# Reading a Bacterial TNase-Like Domain Through an Antibody's Loops

The target is a TNase-like domain-containing protein from bacteria, and the binder is an antibody Fv with a heavy chain (HC) and a light chain (LC). Residues are numbered sequentially along each chain as shown.

Target: MIGAVIMCLVVAASDADTVRCADGRRVRLAGISALERDGSCNSRPYCPAMRHKQAQPIAARLTLGRTIAFRVVGKSYDRDVGENKALRCALVQSGAAVEWPRYMRRYRLRGCGR

Starting binder: VH: QVQLQQSGSEMARPGASVKLPCKASGDTSKNYIIHWVKQRHGHGPEWIGNIAPEYGVANYAEKFKNKVTLTVDRSSRTVYMHLSRLTSEDSAVYYCTRNSPPVPLAYWGQGTSLTVSS VL: DILMTQTPLSLPVSLGDQASISCRSSQNLLLDNELVAIEWYLQRPGQSPKLLIYKVSNRASGVPDRFSGSGSGTDFTLKISRVEAEDLGIYYCFQILDDPLTFGGGTKLEIK

Computed backbone of the complex, before any changes:
Amino acid sequence: MIGAVIMCLVVAASDADTVRCADGRRVRLAGISALERDGSCNSRPYCPAMRHKQAQPIAARLTLGRTIAFRVVGKSYDRDVGENKALRCALVQSGAAVEWPRYMRRYRLRGCGR
Amino acid sequence: QVQLQQSGSEMARPGASVKLPCKASGDTSKNYIIHWVKQRHGHGPEWIGNIAPEYGVANYAEKFKNKVTLTVDRSSRTVYMHLSRLTSEDSAVYYCTRNSPPVPLAYWGQGTSLTVSS
Amino acid sequence: DILMTQTPLSLPVSLGDQASISCRSSQNLLLDNELVAIEWYLQRPGQSPKLLIYKVSNRASGVPDRFSGSGSGTDFTLKISRVEAEDLGIYYCFQILDDPLTFGGGTKLEIK
């Protein structure tokens, strides 16, 4: 439900912008984009330089085995779109993901420069 | 039905290392978290850390970072807790636990009693 | 680290009494008005801890309705309306908000 906060015990992190919670939910991290496995970028011209091979382990270390609170701000196919500023900004600061301006505006998210 | 098998007791000398197993059975879930908890006699439990066995990714409480290493043998579905440079302070019961939504410590092993003595 | 402080350390009771155990966290465990990251466990002698309450007030499967949890923010309470012999042991509160996950120091419920 949009507006709700969920507690996500992260049990899977196959890429740098989506996690799977222990309850089966898939959470897409709000307002950011990471490169796909094949190097493609869906957020052009806002693309991270870091390849999936390097980005995924960073995201895994930041999320797996941790319980992360996400505020649900939207839906994307079978995923909830979840906001957690500390996690979003850790991924951006590491270079594993970039902020996607269209979705930063859509979800009214504050940028990581603050 | 999920069961976590631990060894019942382990003995070690000061300065040695020990490797405590936690074998998960009765469940085919691939994505779960195994936590470890230390409890000294007469004391409350302490969370040591956890591991995501599918990925081999571990998290540690700061207190245990230089004492504990968590590893996994995925083929046997066994997680190991390695304790190094043992002292009498390491004598305790060590539990492994596994999550079940929404609870992180839902299933508990029977515990391994570690005794470190000269 | 989030400190979890329980009171009392020991709670002597007679069977049939009401019992009340307090837990205070060093940080707010309520996220966004709805999310509360606290659990209660009972450890009977010689056993591993068993979950009683999750998310402040939800009883785990098989837990009798004489157990109730309440609280918000930093202050949480576990109540037992009529203590039975099987309720004796050590009670721990536990926070799941942030690493390291931390237990309270325990409250021993024992017969007077």
């Amino acid at each position: 439900m949009i507006g709700a906060v969920i507690m996500c015990l992260v049990v899977a992190a196959s890429d740098a912008d989506t996690v799977r919670c222990a309850d089966g939910r898939r959470v897409r991290l709000a307002g950011i984009s990471a490169l796909e496995r094949d190097g493609s970028c869906n957020s052009r011209p806002y693309c991270p330089a870091m390849r999936h091979k390097q980005a995924q382990p960073i995201a895994a270390r930041l999320t797996l085995g941790r319980t992360i609170a996400f505020r649900v701000v939207g839906k994307s196919y079978d995923r909830d779109v979840g906001e957690n500023k500390a996690l979003r900004c850790a991924l951006v600061q590491s270079g594993a993901a970039v902020e996607w301006p269209r979705y930063m505006r859509r979800y009214r998210l504050r940028g990581c420069g603050r | 039905q999920v069961q976590l098998q631990q060894s019942g007791s382990e003995m070690a000398r000061p300065g040695a290392s020990v490797k405590l197993p936690c074998k998960a059975s009765g469940d085919t879930s691939k994505n779960y978290i195994i936590h470890w908890v230390k409890q000294r006699h007469g004391h409350g439990p302490e969370w040591i850390g956890n591991i995501a066995p599918e990925y081999g990714v571990a998290n540690y409480a700061e207190k245990f970072k230089n004492k504990v290493t968590l590893t996994v043998d995925r083929s046997s579905r066994t997680v190991y807790m390695h304790l190094s440079r043992l002292t009498s302070e390491d004598s305790a019961v060590y539990y492994c636990t596994r999550n079940s939504p929404p609870v992180p410590l839902a299933y508990w092993g029977q515990g391994t009693s570690l005794t470190v003595s000269s | 680290d989030i400190l979890m402080t329980q009171t009392p350390l020991s709670l002597p009771v007679s069977l049939g009494d009401q019992a009340s155990i307090s837990c205070r966290s060093s940080q707010n465990l309520l996220l966004d008005n709805e999310l509360v990251a606290i659990e209660w466990y009972l450890q009977r002698p010689g056993q591993s801890p068993k979950l009683l309450i999750y998310k402040v007030s939800n009883r785990a499967s098989g837990v009798p309705d004489r157990f109730s949890g309440s609280g918000s923010g930093t202050d949480f309470t576990l109540k037992i309306s009529r203590v039975e012999a099987e309720d004796l042991g050590i009670y721990y509160c536990f926070q799941i908000l942030d690493d390291p996950l931390t237990f309270g120091g325990g409250t021993k419920l024992e017969i007077k």

Every structure and binding outcome below was estimated by computation from predicted interfaces; none has been measured.

## CDR-H1 and CDR-H3 over the strands

The first variant joins two heavy-chain substitutions, I33Y in CDR-H1 and N99D in CDR-H3. If I33Y/N99D were made, binding of this antibody to the target would probably be severely compromised, so the starting design stays as the parent, the best design so far. In the parent, HC I33 lies against target L9, V11 and G65, and HC N99 also rests on L9. With both changes, neither new side chain can be placed reliably. One plausible reason is that a bulky tyrosine and a charged aspartate both suit this greasy patch poorly, but the pair was tested together, so the blame can't be divided.

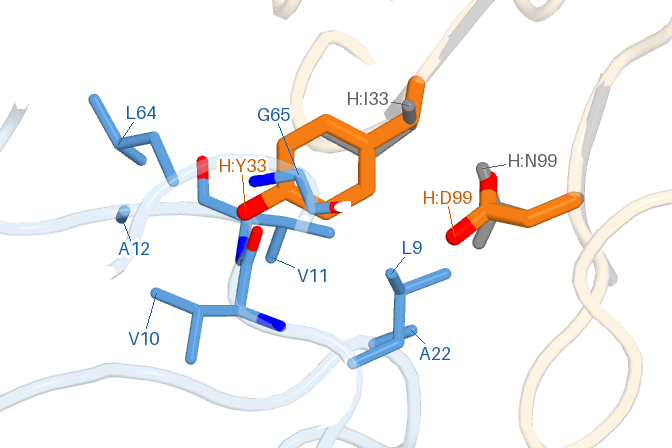
HC I33Y/N99D near target residues L9, V11 and G65, with the old side chains in gray, the new ones in orange and the target's residues in blue. Throughout, dashed lines are the polar contacts of just the one model drawn; some don't hold up in repeat predictions, and the text doesn't count them.

The next variant changes three positions: HC P101Y in CDR-H3, LC L31V in CDR-L1 and LC L101Y in CDR-L3. Summary line: HC P101Y/LC L31V/LC L101Y and predicted binding to the target. Direction: upward. It becomes the new parent. HC P101 touched target A22 and D23; Y101 sits against D23 and G24 and adds a hydrogen bond to the backbone of D23. LC L101 had no steady contact, whereas Y101 hydrogen-bonds to T67, through both its side chain and its backbone. LC V31 moves from M7 to V5. The likely gain is that tyrosine offers a polar hydroxyl along with its ring, though no single substitution can claim the credit.

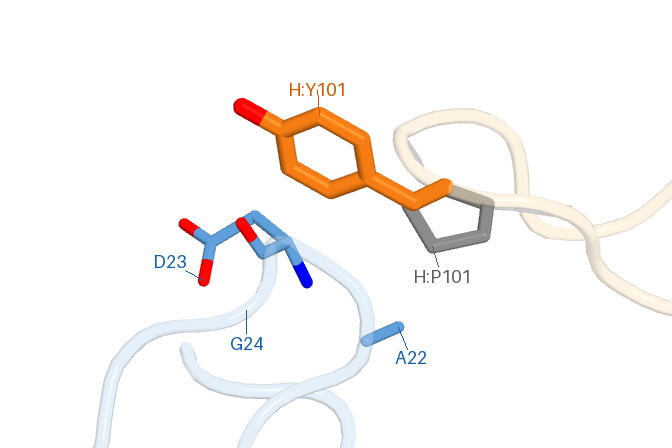
HC P101Y beside target residues A22, D23 and G24.

HC S100G, next to that new tyrosine in CDR-H3, is tried alone. Annotation // HC S100G // probably a better binder, by prediction. It is carried forward. S100 made no steady contact with the target, and G100 makes only a marginal one with A22. The other differences lie elsewhere: HC N31 now hydrogen-bonds to target R20, and LC Y101 rests against T67. Glycine is the smallest and most flexible residue, so it may let the loop settle better, but the direct contacts at this position don't explain the gain.

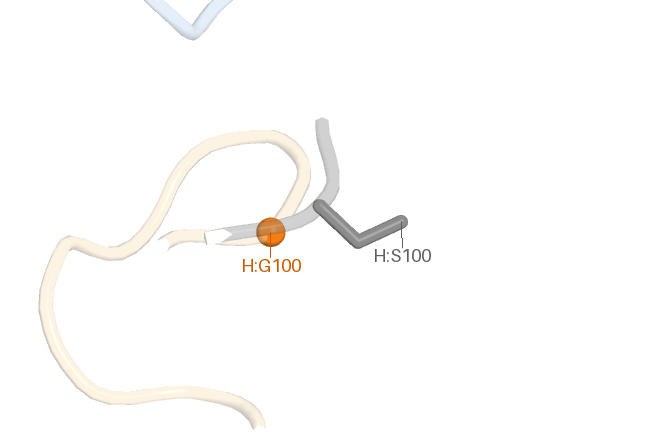
HC S100G in CDR-H3, with no target residue close enough to be drawn.

## CDR-H2 and CDR-L1 along the strand edge

HC Y55W swaps one aromatic for a larger one in CDR-H2. Under Y55W, the interface with the target is predicted to become weaker, and the parent stays. Y55 lies against target A12, A13 and L64 and hydrogen-bonds to the backbone of A13. W55 keeps A12 and L64 but loses both its contact with A13 and that hydrogen bond. The hydrogen bond from HC N31 to R20 goes too, while LC V36 picks up M7. The loss of the tyrosine's polar contact probably outweighs the extra aromatic surface.

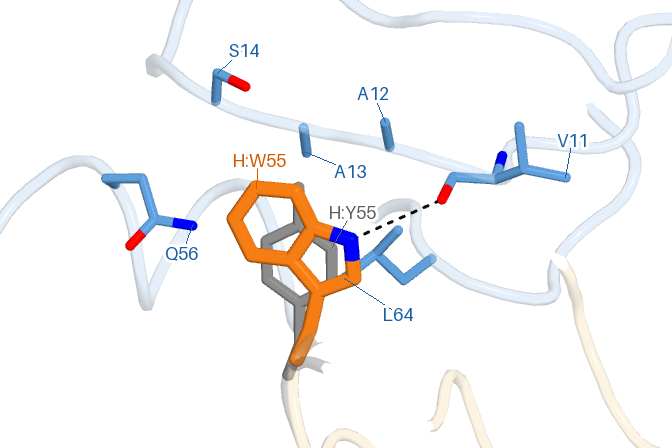
HC Y55W near target residues A12, A13 and L64.

Three substitutions come together next: HC I33S in CDR-H1, HC G100S in CDR-H3 and LC D32E in CDR-L1. For this binder, HC I33S/HC G100S/LC D32E is predicted to hinder binding, and by a large margin; the parent is kept. HC I33 sat against V11 and G65, while S33 instead hydrogen-bonds to the backbone of target S94. HC S100 has no steady contact, and LC E32 loses the hydrogen bond that D32 made to the backbone of V5. The whole antibody also takes up a different pose, so these contacts compare only loosely. Replacing a greasy side chain with a small polar one is a likely contributor, not a proven one.

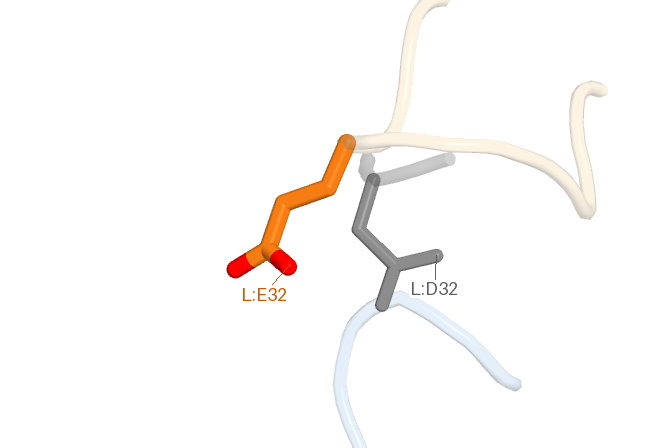
LC D32E in CDR-L1, with no target residue close enough to be drawn.

HC I33L/V57L trades one aliphatic side chain for another at two positions, in CDR-H1 and CDR-H2. If I33L/V57L were made, binding of this antibody to the target would probably be almost untouched, and the parent stays. L33 keeps V11 and G65 and adds L9; L57 keeps A60 and L64 and adds R61. Against that, three contacts with target arginines disappear: the hydrogen bonds from HC N31 to R20 and from HC N59 to R66, and the salt bridge from LC D99 to R66. The extra greasy contact may simply offset the polar losses.

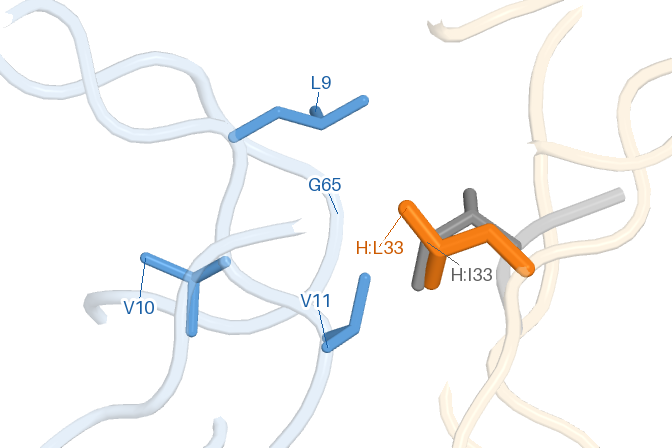
HC I33L near target residues L9, V11 and G65.

HC A52M puts a long side chain at a small position in CDR-H2. Summary line: A52M and predicted binding to the target. Direction: sharply downward. The parent is unchanged. A52 rests against target L64, and M52 can't be placed with any confidence. Methionine is as nonpolar as alanine, so polarity is an unlikely culprit; its greater size is the more natural suspect.

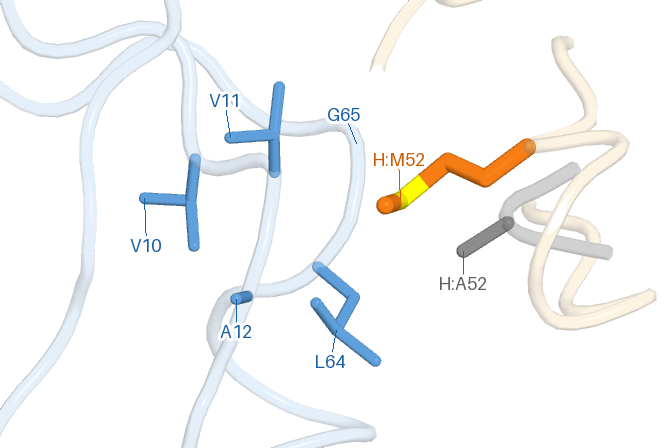
HC A52M near target residues V11, L64 and G65.

On the light chain, D32Y in CDR-L1 is paired with I96R in CDR-L3. Annotation // LC D32Y/I96R // probably a neutral change, by prediction. The parent stays. D32 hydrogen-bonded to the backbone of V5, and Y32 lies against V5 instead. I96 made a hydrogen bond to T67 through its own backbone, and R96 only grazes that residue. LC V31 also loses V5, and LC Y101 loses its contact with T67 and its hydrogen bond to the T67 backbone. Those losses would suggest a weaker binder, so the contacts don't explain the even result.

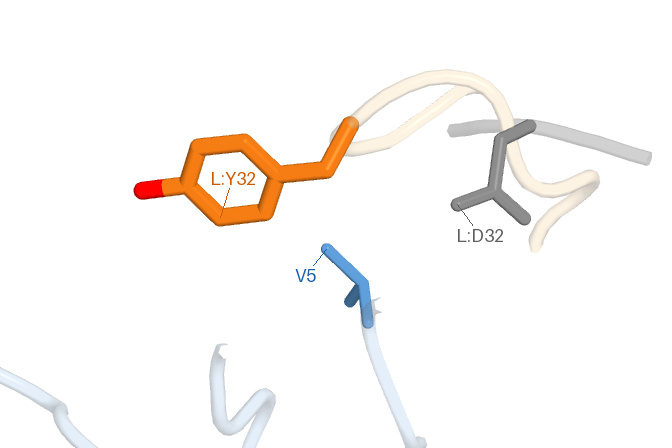
LC D32Y beside target residue V5.

HC A52D returns to the small CDR-H2 position, this time with a charge. Under A52D, the interface with the target is predicted to become much weaker, and the parent holds. The contact between A52 and L64 gives way to an aspartate with no reliable placement. Like methionine, aspartate is larger than alanine, and it also brings a negative charge up to a greasy leucine.

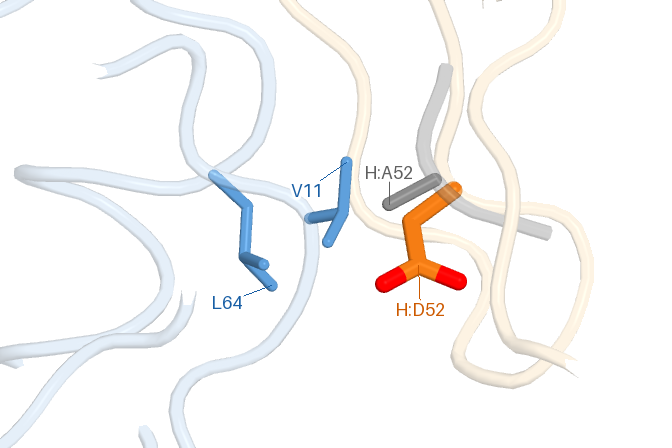
HC A52D near target residues V11 and L64.

## CDR-H2 across G65, L64 and A13

HC N50T/V57I changes two CDR-H2 positions at once. For this binder, N50T/V57I is predicted to hinder binding badly, so the parent remains. N50 both touches G65 and hydrogen-bonds to its backbone; T50 keeps the touch but not the hydrogen bond. I57 holds the same neighbors as V57, A60 and L64. Elsewhere, HC P104 gains L9 and HC N31 loses its hydrogen bond to R20. The missing bond to G65 is the likeliest cause, since threonine's shorter side chain has no amide, but the pairing leaves some doubt.

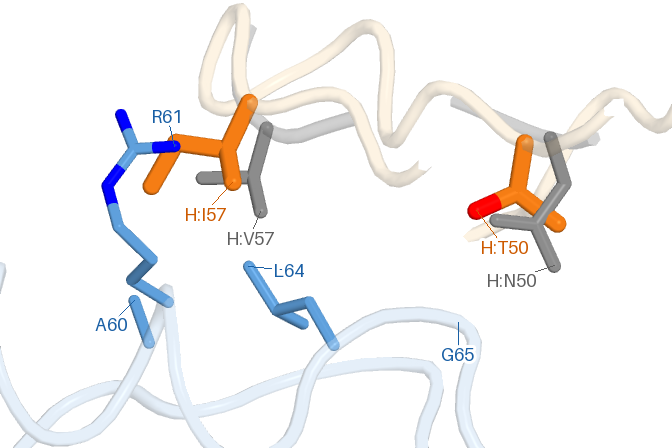
HC N50T/V57I near target residues A60, L64 and G65.

HC N50Y is then joined with LC Y101F in CDR-L3. If HC N50Y/LC Y101F were made, binding of this antibody to the target would probably be severely compromised, and the parent is kept. HC N50 brings its contact and hydrogen bond with G65; LC Y101 brings its contact with T67 and hydrogen bonds to it. Neither replacement can be placed confidently. Tyrosine is much bulkier than asparagine, and phenylalanine lacks the hydroxyl of tyrosine, so either could do harm.

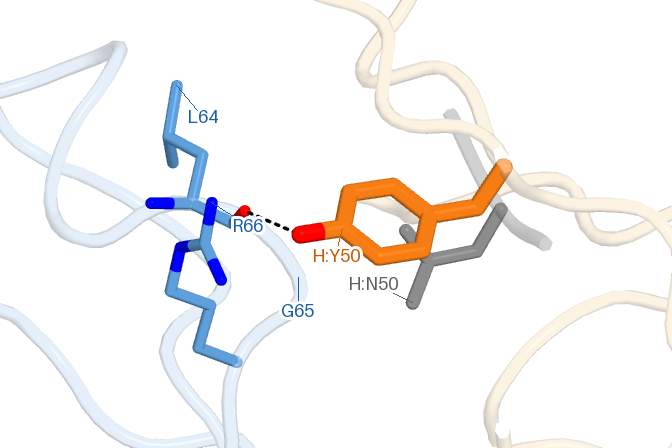
HC N50Y near target residues L64, G65 and R66.

HC Y55R revisits the CDR-H2 aromatic with a positive charge. Summary line: Y55R and predicted binding to the target. Direction: steeply downward. The parent stays. R55 still reaches L64 and gains a hydrogen bond to Q56, but it gives up A12, A13 and the hydrogen bond to the A13 backbone. The contacts of HC N31 with R20 (a hydrogen bond) and LC D99 with R66 (a salt bridge) vanish too, while LC V36 gains M7. Arginine has no aromatic ring to lay against the alanines, and one new hydrogen bond probably doesn't make up for that.

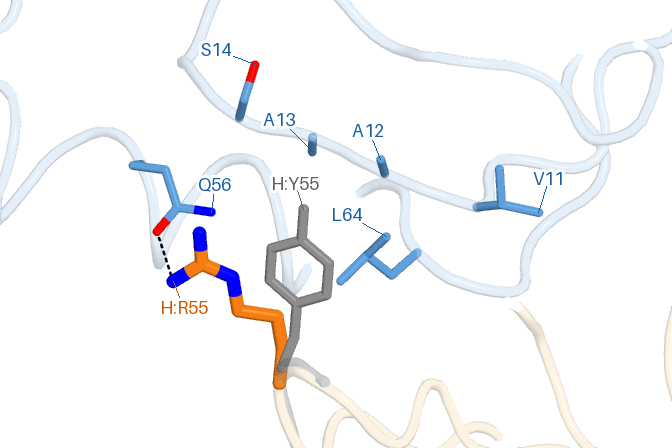
HC Y55R near target residues A12, A13, Q56 and L64.

## CDR-L1, CDR-L3 and the tip of CDR-H1

LC D32G strips CDR-L1 position 32 of its side chain. Annotation // LC D32G // probably a better binder, by prediction. It becomes the new parent. D32 made a hydrogen bond to the backbone of V5, and G32 is left with only a faint contact there. The contacts don't explain why losing that bond should help; they show only that it isn't essential.

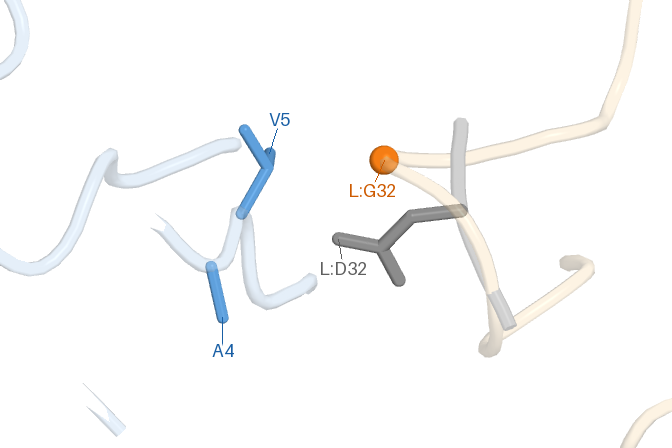
LC D32G near target residues A4 and V5.

HC N31D in CDR-H1 comes with LC D99L in CDR-L3. Under HC N31D/LC D99L, the interface with the target is predicted to become stronger, and the pair is carried forward. N31 lay against V11 and A12; D31 keeps both and adds R20, including a salt bridge. LC D99 had only a slight contact with R66, while L99 lies against it more fully. LC V31 loses V5. A negative charge facing a positive one is a sensible reason for the gain, though D99L may share in it.

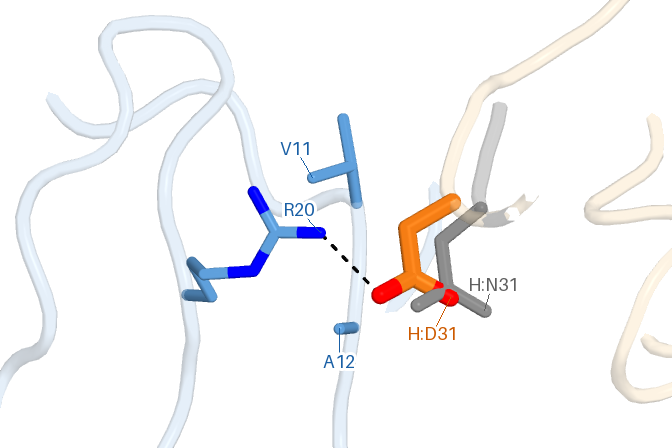
HC N31D near target residues V11, A12 and R20.

The light chain then takes three substitutions, V31R in CDR-L1 and L99I/Y101N in CDR-L3. For this binder, LC V31R/L99I/Y101N is predicted to be roughly binding-neutral, and the parent stays. R31 keeps M7 and adds A69. I99 has a weaker hold on R66 than L99 did, and N101 loses the hydrogen bond to T67. Elsewhere, HC Y101 regains its hydrogen bond to the D23 backbone and LC V36 touches M7. Gains and losses may cancel.

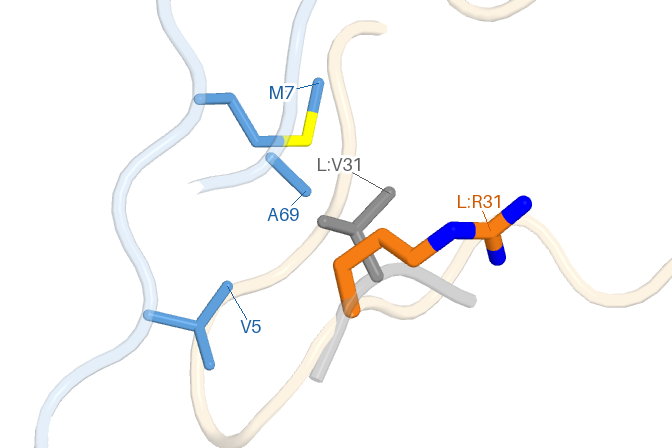
LC V31R near target residues V5, M7 and A69.

The best design overall is therefore the one carrying HC N31D/S100G/P101Y and LC L31V/D32G/D99L/L101Y, predicted to bind far better than the starting antibody.

Final binder: VH: QVQLQQSGSEMARPGASVKLPCKASGDTSKDYIIHWVKQRHGHGPEWIGNIAPEYGVANYAEKFKNKVTLTVDRSSRTVYMHLSRLTSEDSAVYYCTRNGYPVPLAYWGQGTSLTVSS VL: DILMTQTPLSLPVSLGDQASISCRSSQNLLVGNELVAIEWYLQRPGQSPKLLIYKVSNRASGVPDRFSGSGSGTDFTLKISRVEAEDLGIYYCFQILDLPYTFGGGTKLEIK

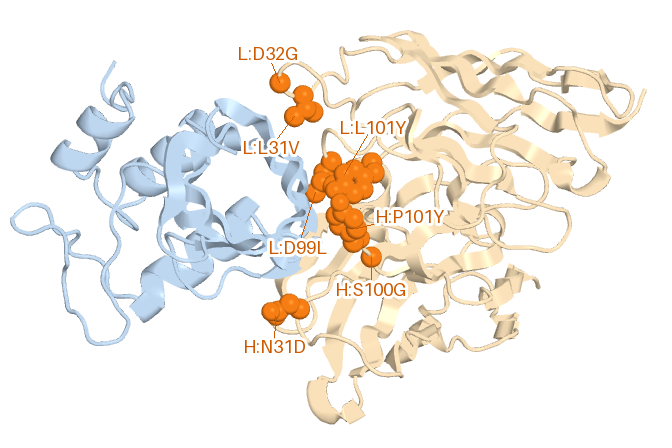
The whole final complex, with the target in pale blue, the binder in pale orange and the side chains that differ from the start as orange spheres.

## What this target wants from a binder

The predictions favor a heavy chain that fits closely along V11, A12, A13, L64 and G65. The clearest lessons come from single substitutions. HC 52 should stay small, as both methionine and aspartate are predicted to be very costly against L64. HC 55 should stay tyrosine, which combines an aromatic ring with a hydrogen bond to the A13 backbone; tryptophan and arginine both lose that bond. Glycine is favored at HC 100 and LC 32, though the contacts don't say why.

Other lessons rest on combined changes. HC 50 appears to need asparagine for its hydrogen bond to the G65 backbone. HC 33 seems to want an aliphatic side chain, since leucine is tolerated in its pairing, while the variants with tyrosine or serine fare far worse. HC 57 accepts leucine in that same pairing. An aspartate at HC 31 suits R20, and a tyrosine at HC 101 suits the stretch around D23.

The light chain looks more forgiving at positions 31, 96 and 99, where varied side chains appear in neutral variants. Tyrosine at LC 101 offers a hydrogen bond to T67, yet asparagine appears in a neutral variant, so that bond may not be essential. Above all, the predictions advise against bulk or charge at HC 52, and against giving up the hydrogen bonds that HC 50 and HC 55 make to the target's backbone.